Single edits to a minibinder against a SCO family protein

The target is a SCO family protein from unclassified Gammaproteobacteria, possibly a single domain of it.

Target sequence: MKKNLFFTVFLLFVNCICSAQHNEMHSHNNEVSIIDDGLFGNIIIDFELIDHNGAKVSIEDFSGQFLFIGFGFTNCPNVCPMMAFNIGNAVSSLGEGSKGIFISVDSERDTPEITHNYASNFGENMIGLSGSFEEINLVANNFNVSYAITKTQNNYTVQHTSNIYIVDQSGDLVDILPFSSSSSELIESIL

Starting binder sequence: MKVKVKLKSGQVFVIPLEEDDKVELEIVERPNGDALNIYVYDKDGDEVARIFVSNIKQIEELEIT

The two are predicted to dock like this:
Amino acid sequence: MKKNLFFTVFLLFVNCICSAQHNEMHSHNNEVSIIDDGLFGNIIIDFELIDHNGAKVSIEDFSGQFLFIGFGFTNCPNVCPMMAFNIGNAVSSLGEGSKGIFISVDSERDTPEITHNYASNFGENMIGLSGSFEEINLVANNFNVSYAITKTQNNYTVQHTSNIYIVDQSGDLVDILPFSSSSSELIESIL
Amino acid sequence: MKVKVKLKSGQVFVIPLEEDDKVELEIVERPNGDALNIYVYDKDGDEVARIFVSNIKQIEELEIT
């Protein structure tokens, strides 16, 4: 099994990722593994969040489907639409055996209804989930997602860890891909 | 003056601080790894920023100046 290569983005500062094929992920017979290698920490594929009908949903409600799970927020100008677009295209191509799940970390602005309306614009197999600050932090802790929200009189910004989590029909983590992954890369992750 | 959190992944969160801002830290105990909340309040007591770090073991650098 090949673990996801953490990109050393360019910088003034040398981050050399010299090991594992930076890009030979990722097909994978990965069961849910608790990966504590210092880069991702423990990842638990579990959530309890609120859908657009006000109902609580959990990972078990999607049993039998491949899931492509991304974290973001609806007021994100570029990164979130690109991620959601690629997830939406992937699950549209894969059909009813798959779902794209967009989880907002911006609990103050993104209600479950707002989040779902945003996500559904990227395809009918897309859903949006949200919740309270505490519910989101529990899920973020499980998926090892960190974020920051800054609010000023004229500005509201959100930063967050960005990955796409690929979950199989049994609820087991198959792969973790960068938010920038193309639809073809997402589809290939489950082949 | 700022709050800076650098994670082992390379992710960096930076929140600039105004003169009378207050910073509070809260460790959230979790079975799968303790998390950290960092709250920033302005002089009027309003929350103007927050950082959620999902696992404190992921922190490479934490600076509050």

All structures and changes in binding described here are predicted by computation, not measured.

The first trial makes the edit F52L in the starting design, which serves as the current lead. The binder's Phe52 lies in its fifth strand, pairs its backbone with the target's Tyr147, and rests against that residue and the helical Asn137, Ala140 and Asn141. The edit is predicted to weaken binding greatly. Leucine keeps the backbone pairing and reaches the target's Tyr147 and Phe133, but loses the other three helix contacts, and the binder shifts. A broad aromatic ring probably fills the space between the target's helix and strand in a way that leucine cannot.

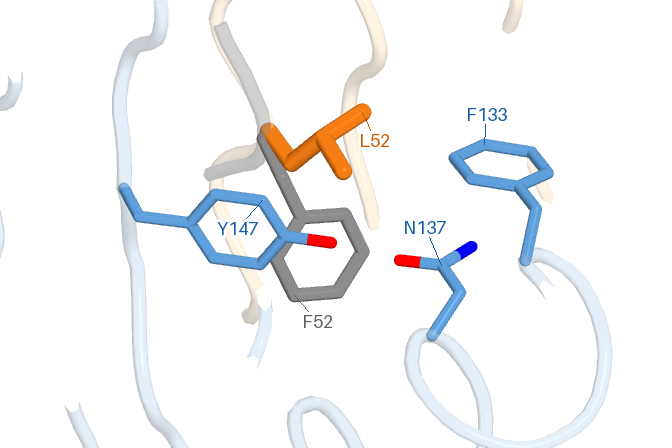
F52L beside the target's Phe133, Asn137 and Tyr147, with the old binder laid onto the new pose and the old side chain gray, the new one orange and target residues blue. Throughout, dashed lines are the polar contacts of just the one model drawn; some don't hold up in repeat predictions, and the text doesn't count them.

Next door in the same strand, V53N replaces a valine that only grazes the target's Ser146. This edit is expected to hurt. Asn53 makes hydrogen bonds to the target's Asn137 and, through its backbone, to Ser146, but the pose moves, and the binder's Arg30, Arg50 and Phe52 each lose a contact with the target helix. The new bonds apparently do not repay the lost packing. Valine also suits a strand better than asparagine does.

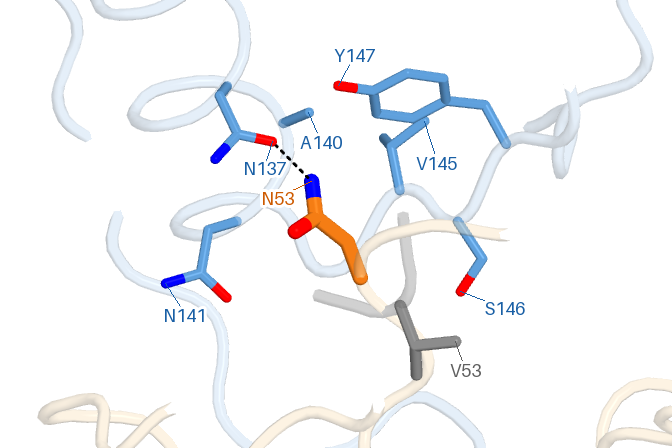
V53N with the target's Asn137, Ala140, Asn141 and Val145 to Tyr147.

S54D alters the loop just beyond that strand. The binder's Ser54 makes backbone hydrogen bonds to the target's Asn141 and Ser146, bonds to Asn144 and Ser146 through its hydroxyl, and nestles against Asn144. By the score, the variant is far inferior. No reliable placement emerges, so its contacts cannot be read. Aspartate is larger than serine and charged, and such a close fit may leave it neither room nor enough water.

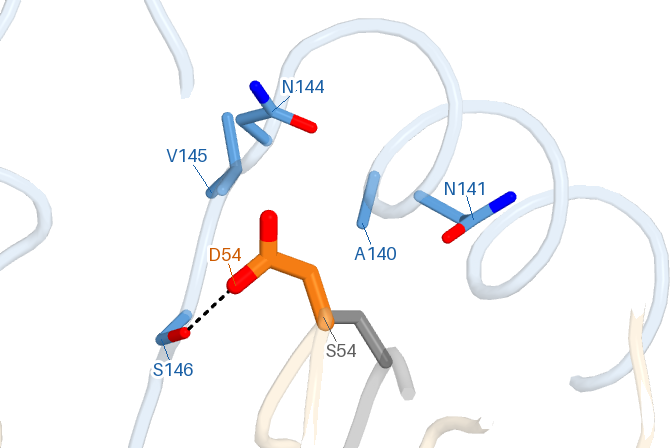
S54D with the target's Ala140, Asn141 and Asn144 to Ser146.

In the binder's fourth strand, N37A shortens an asparagine that lightly brushes the target's Phe133 and Asn137. A large loss of binding is predicted. Ala37 has no lasting contact with the target, and the binder settles differently. Losing such faint contacts hardly explains the size of the effect; the asparagine may support neighboring interface side chains.

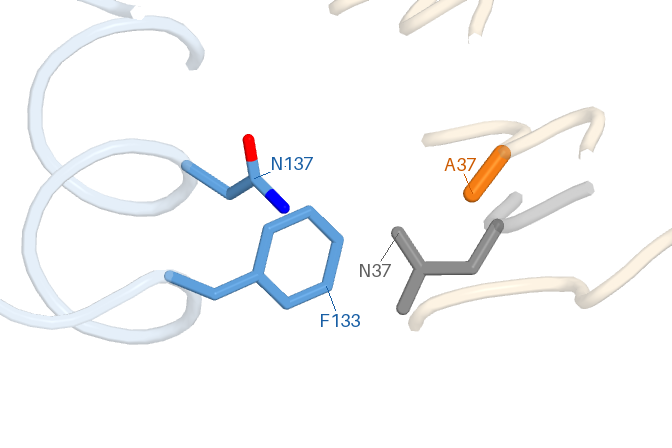
N37A with the target's Phe133 and Asn137.

A35G removes the methyl group from an alanine in the same strand, at the fringe of the target's Asn141. The change is predicted to diminish binding. Glycine remains in marginal contact with Asn141, though the pose shifts. The contacts offer little explanation, but glycine's flexibility could loosen the strand.

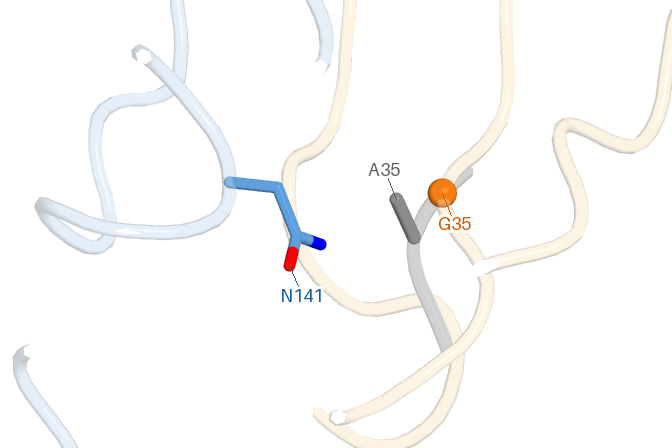
A35G with the target's Asn141.

With S54A, the binder's Ser54 gives up the hydroxyl that bonds to the target's Asn144 and Ser146. The edit is expected to help, and this design becomes the current lead. Alanine retains the backbone bonds to the target's Asn141 and Ser146 and now fits against Val145 as well as Asn144. In the adjusted pose, the binder's Arg30 and Asn32 each gain a hydrogen bond to the target's Asn141. The site seems to reward a small, snug side chain more than a polar one. A hydroxyl must shed water to bond at an interface, so its bonds need not bring a net gain.

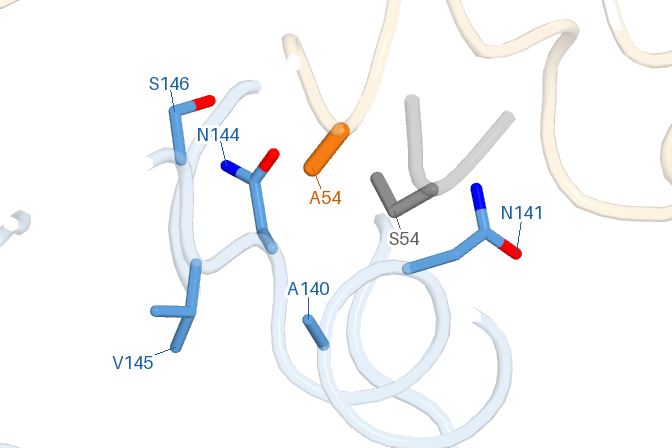
S54A with the target's Ala140, Asn141 and Asn144 to Ser146.

On this new background, V14T changes a valine in the binder's second strand that sits just within reach of the target's Gln159. Predicted binding is about the same, and the edit is not kept. Threonine has a similar branched shape and makes the same glancing contact, so the added polarity probably has little to act on.

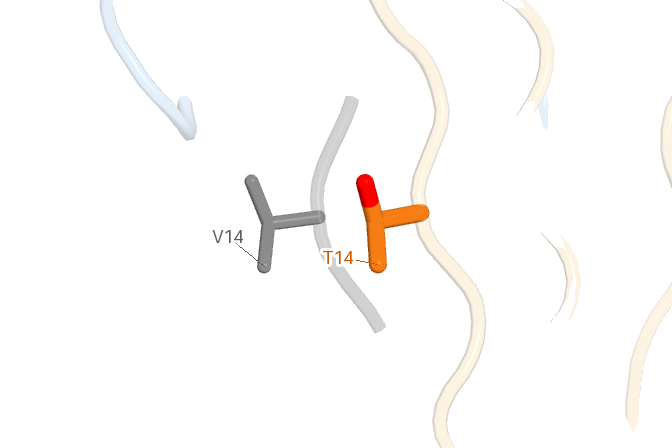
V14T, with no target residue close enough to be drawn.

F13W enlarges the neighboring ring. The binder's Phe13 lies across the target's Ser146, Tyr147, Ala148 and Gln159. The substitution is predicted to weaken binding sharply. Tryptophan keeps all these partners and adds the target's His160, yet the binder moves and its Arg30 loses the hydrogen bond to the target's Asn141. The bulkier ring may fit only by nudging the rest of the interface out of place.

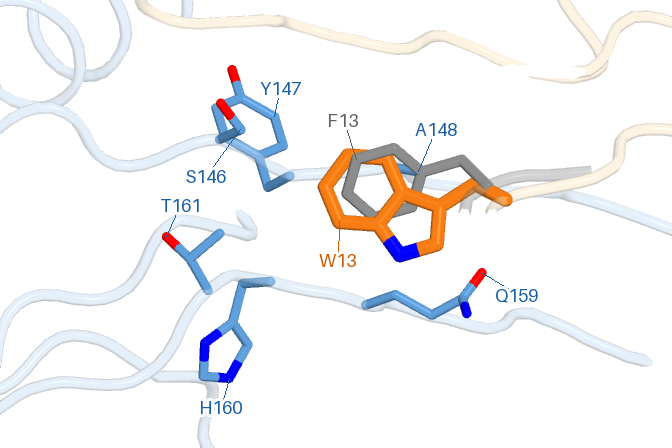
F13W, with the old binder laid onto the new pose, beside the target's Ser146 to Ala148 and Gln159 to Thr161.

Q58E puts a negative charge on a binder loop residue that skims the target's Gly38, Asn42 and Asn144. The variant is neither superior nor inferior by the score, and the current lead stands. Glu58 stays faintly in touch with Asn144 alone, while the binder's Gln11 and Asn32 pick up contacts elsewhere. This peripheral position probably has enough water around it to accommodate the charge.

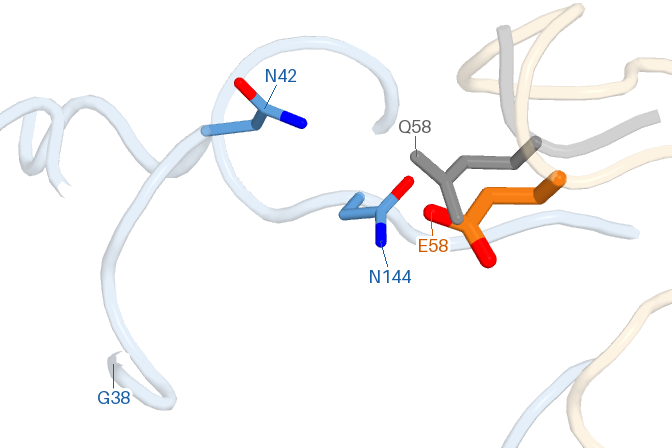
Q58E with the target's Gly38, Asn42 and Asn144.

V48P falls in the binder's fifth strand, where the backbone of Val48 pairs with that of the target's Lys151. Binding is predicted to weaken. Pro48 holds no steady contact with the target. The binder shifts, gaining contacts through its second strand while losing the bonds from its Asn32 and Gly33 to the target's Asn141. Proline has no backbone amide hydrogen to donate and fits poorly in a regular strand, so it likely unfastens this end of the pairing.

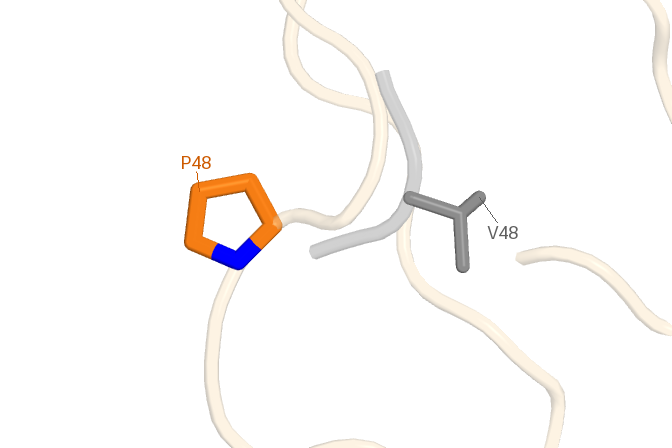
V48P, with the old binder laid onto the new pose and no target residue close enough to be drawn.

F13M swaps the binder's ring over the target's Ser146, Tyr147, Ala148 and Gln159 for a flexible, unbranched side chain. It is expected neither to help nor to hurt, and phenylalanine stays. Methionine covers the same patch except for Gln159. The binder's Gln11 gains a bond to the backbone of the target's Ser146, while its Arg30 and Asn32 lose bonds to the target's Asn141. Together with the tryptophan result, this suggests that the position takes a medium-sized nonpolar group, which need not be aromatic.

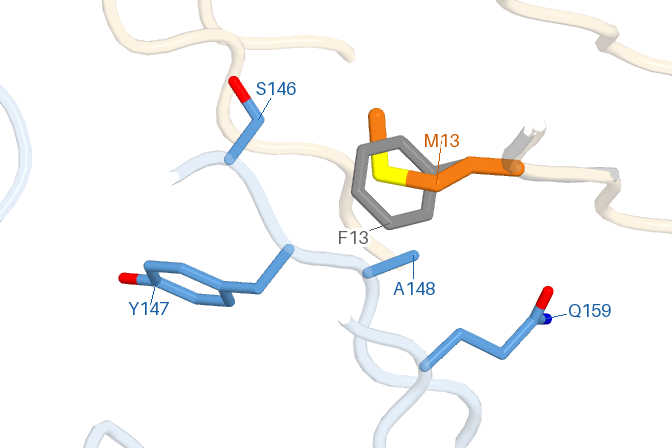
F13M, with the old binder laid onto the new pose, beside the target's Ser146 to Ala148 and Gln159.

A54Y places an aromatic ring where the binder's alanine meets the target's Asn144 and Val145 and bonds through its backbone to Asn141 and Ser146. The edit is expected to hurt considerably. Tyr54 preserves those contacts, but the pose changes: the binder's Asn32 loses its bonds to the target's Asn141, and its Arg30 leaves the target's Leu138. Making room for the ring seems to pull a separate binder loop off the helix.

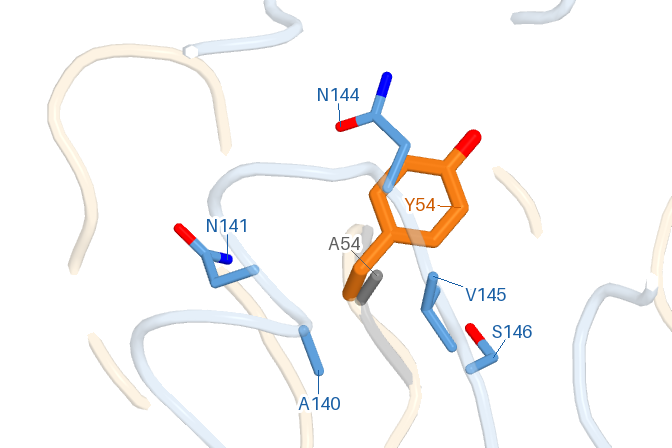
A54Y with the target's Ala140, Asn141 and Asn144 to Ser146.

In the binder's third strand, E26S replaces a glutamate that has no persistent contact with the target. No appreciable change in binding is predicted, and the edit is left behind. Serine finds no steady partner either, which suggests that the charge here contributes little to recognition.

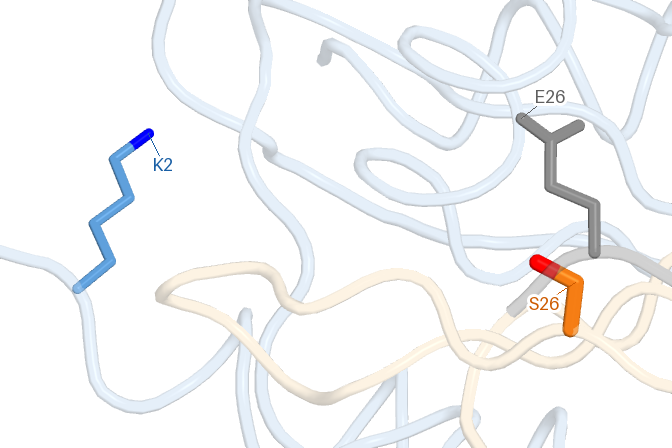
E26S with the target's Lys2.

A54I tries a branched aliphatic group in place of the binder's methyl against the target's Asn144 and Val145. This design is far inferior by the score. The prediction settles on no dependable pose. With aspartate, tyrosine and isoleucine all faring badly, size looks like the common problem, and nonpolar character alone does not account for alanine's advantage.

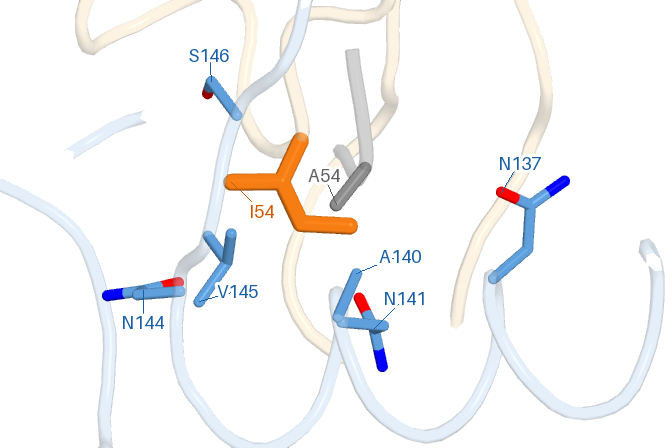
A54I with the target's Asn137, Ala140, Asn141 and Asn144 to Ser146.

R50Y changes the middle of the binder's fifth strand. In the current lead, Arg50 leans on the target's Phe133 and Ile149 and pairs its backbone with Ile149. The edit is predicted to boost binding, and it joins S54A in the current lead. Tyrosine maintains the backbone pairing, packs against the target's Phe133 and Tyr147, and forms a hydrogen bond to Asn137. Elsewhere, the binder's Gln11 reaches the target's Thr161, and its Arg30 gives up a bond to the target's Asn141. A rigid ring with a polar tip probably suits this aromatic surface and its nearby amide better than a flexible, charged arginine does.

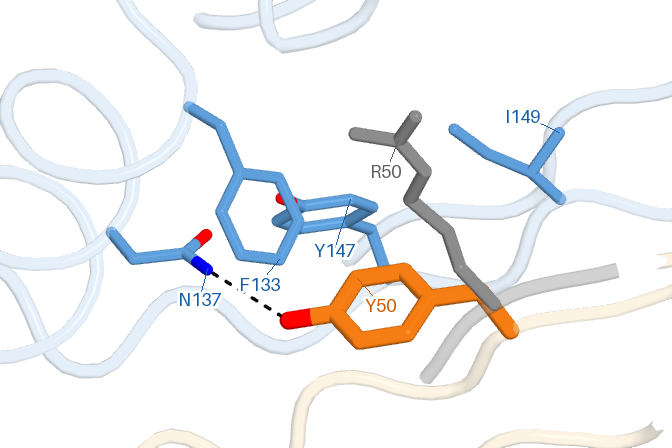
R50Y with the target's Phe133, Asn137, Tyr147 and Ile149.

I59A trims a binder loop residue that makes no regular contact with the target. Binding is predicted to stay much as it was, so isoleucine remains. Ala59 likewise has no steady partner, and the binder's Gln11 slips off the target's Thr161 without evident cost. The side chain at position 59 appears to matter little to the interface.

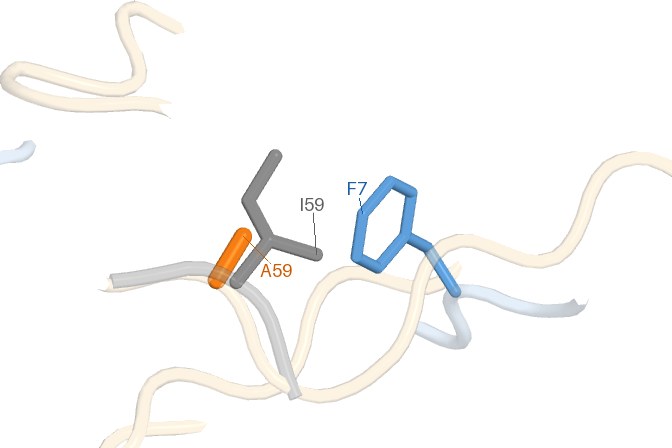
I59A, with the old binder laid onto the new pose, beside the target's Phe7.

The best design overall carries S54A+R50Y. It is predicted to bind much more strongly than the starting design, and its interface is modelled with confidence.

Final binder sequence: MKVKVKLKSGQVFVIPLEEDDKVELEIVERPNGDALNIYVYDKDGDEVAYIFVANIKQIEELEIT

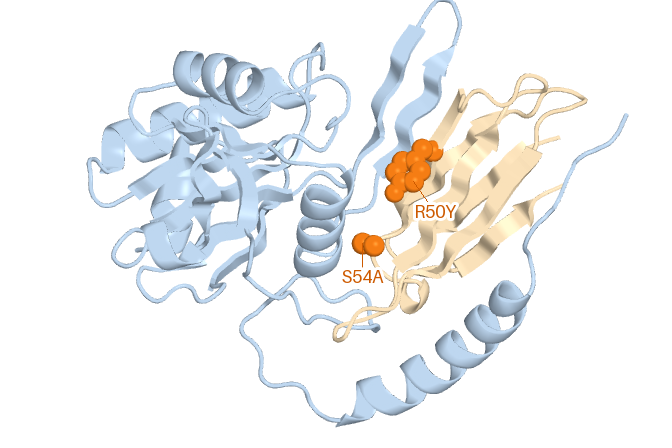
The whole final complex, with the target pale blue, the binder pale orange and the side chains that differ from the start shown as orange spheres.

For this target, the predictions favor a binder strand whose positions 48, 50 and 52 pair backbone to backbone with the target's Lys151, Ile149 and Tyr147. Aromatic side chains from that strand cover the adjoining surface: tyrosine at 50 against the target's Phe133 and Tyr147, with a hydrogen bond to Asn137, and phenylalanine at 52 between Tyr147 and the helix. Binder position 54 needs to be very small, with alanine the best residue tried against the target's Asn144 and Val145. Position 13 takes phenylalanine or methionine over the target's Ser146 to Ala148. The binder loop bearing Arg30, Asn32 and Gly33 adds contacts around the target's Leu138, Asn141 and Ile44, though no edit tests those binder residues directly.

The predictions also favor keeping the binder's Ala35, Asn37 and Val53 despite their light contacts, whereas positions 14, 26, 58 and 59 each tolerate the edit tried. They weigh against proline in the pairing strand, leucine at 52, tryptophan at 13, and larger or charged side chains at 54. An added contact or hydrogen bond appears worthwhile only when the rest of the interface stays well seated.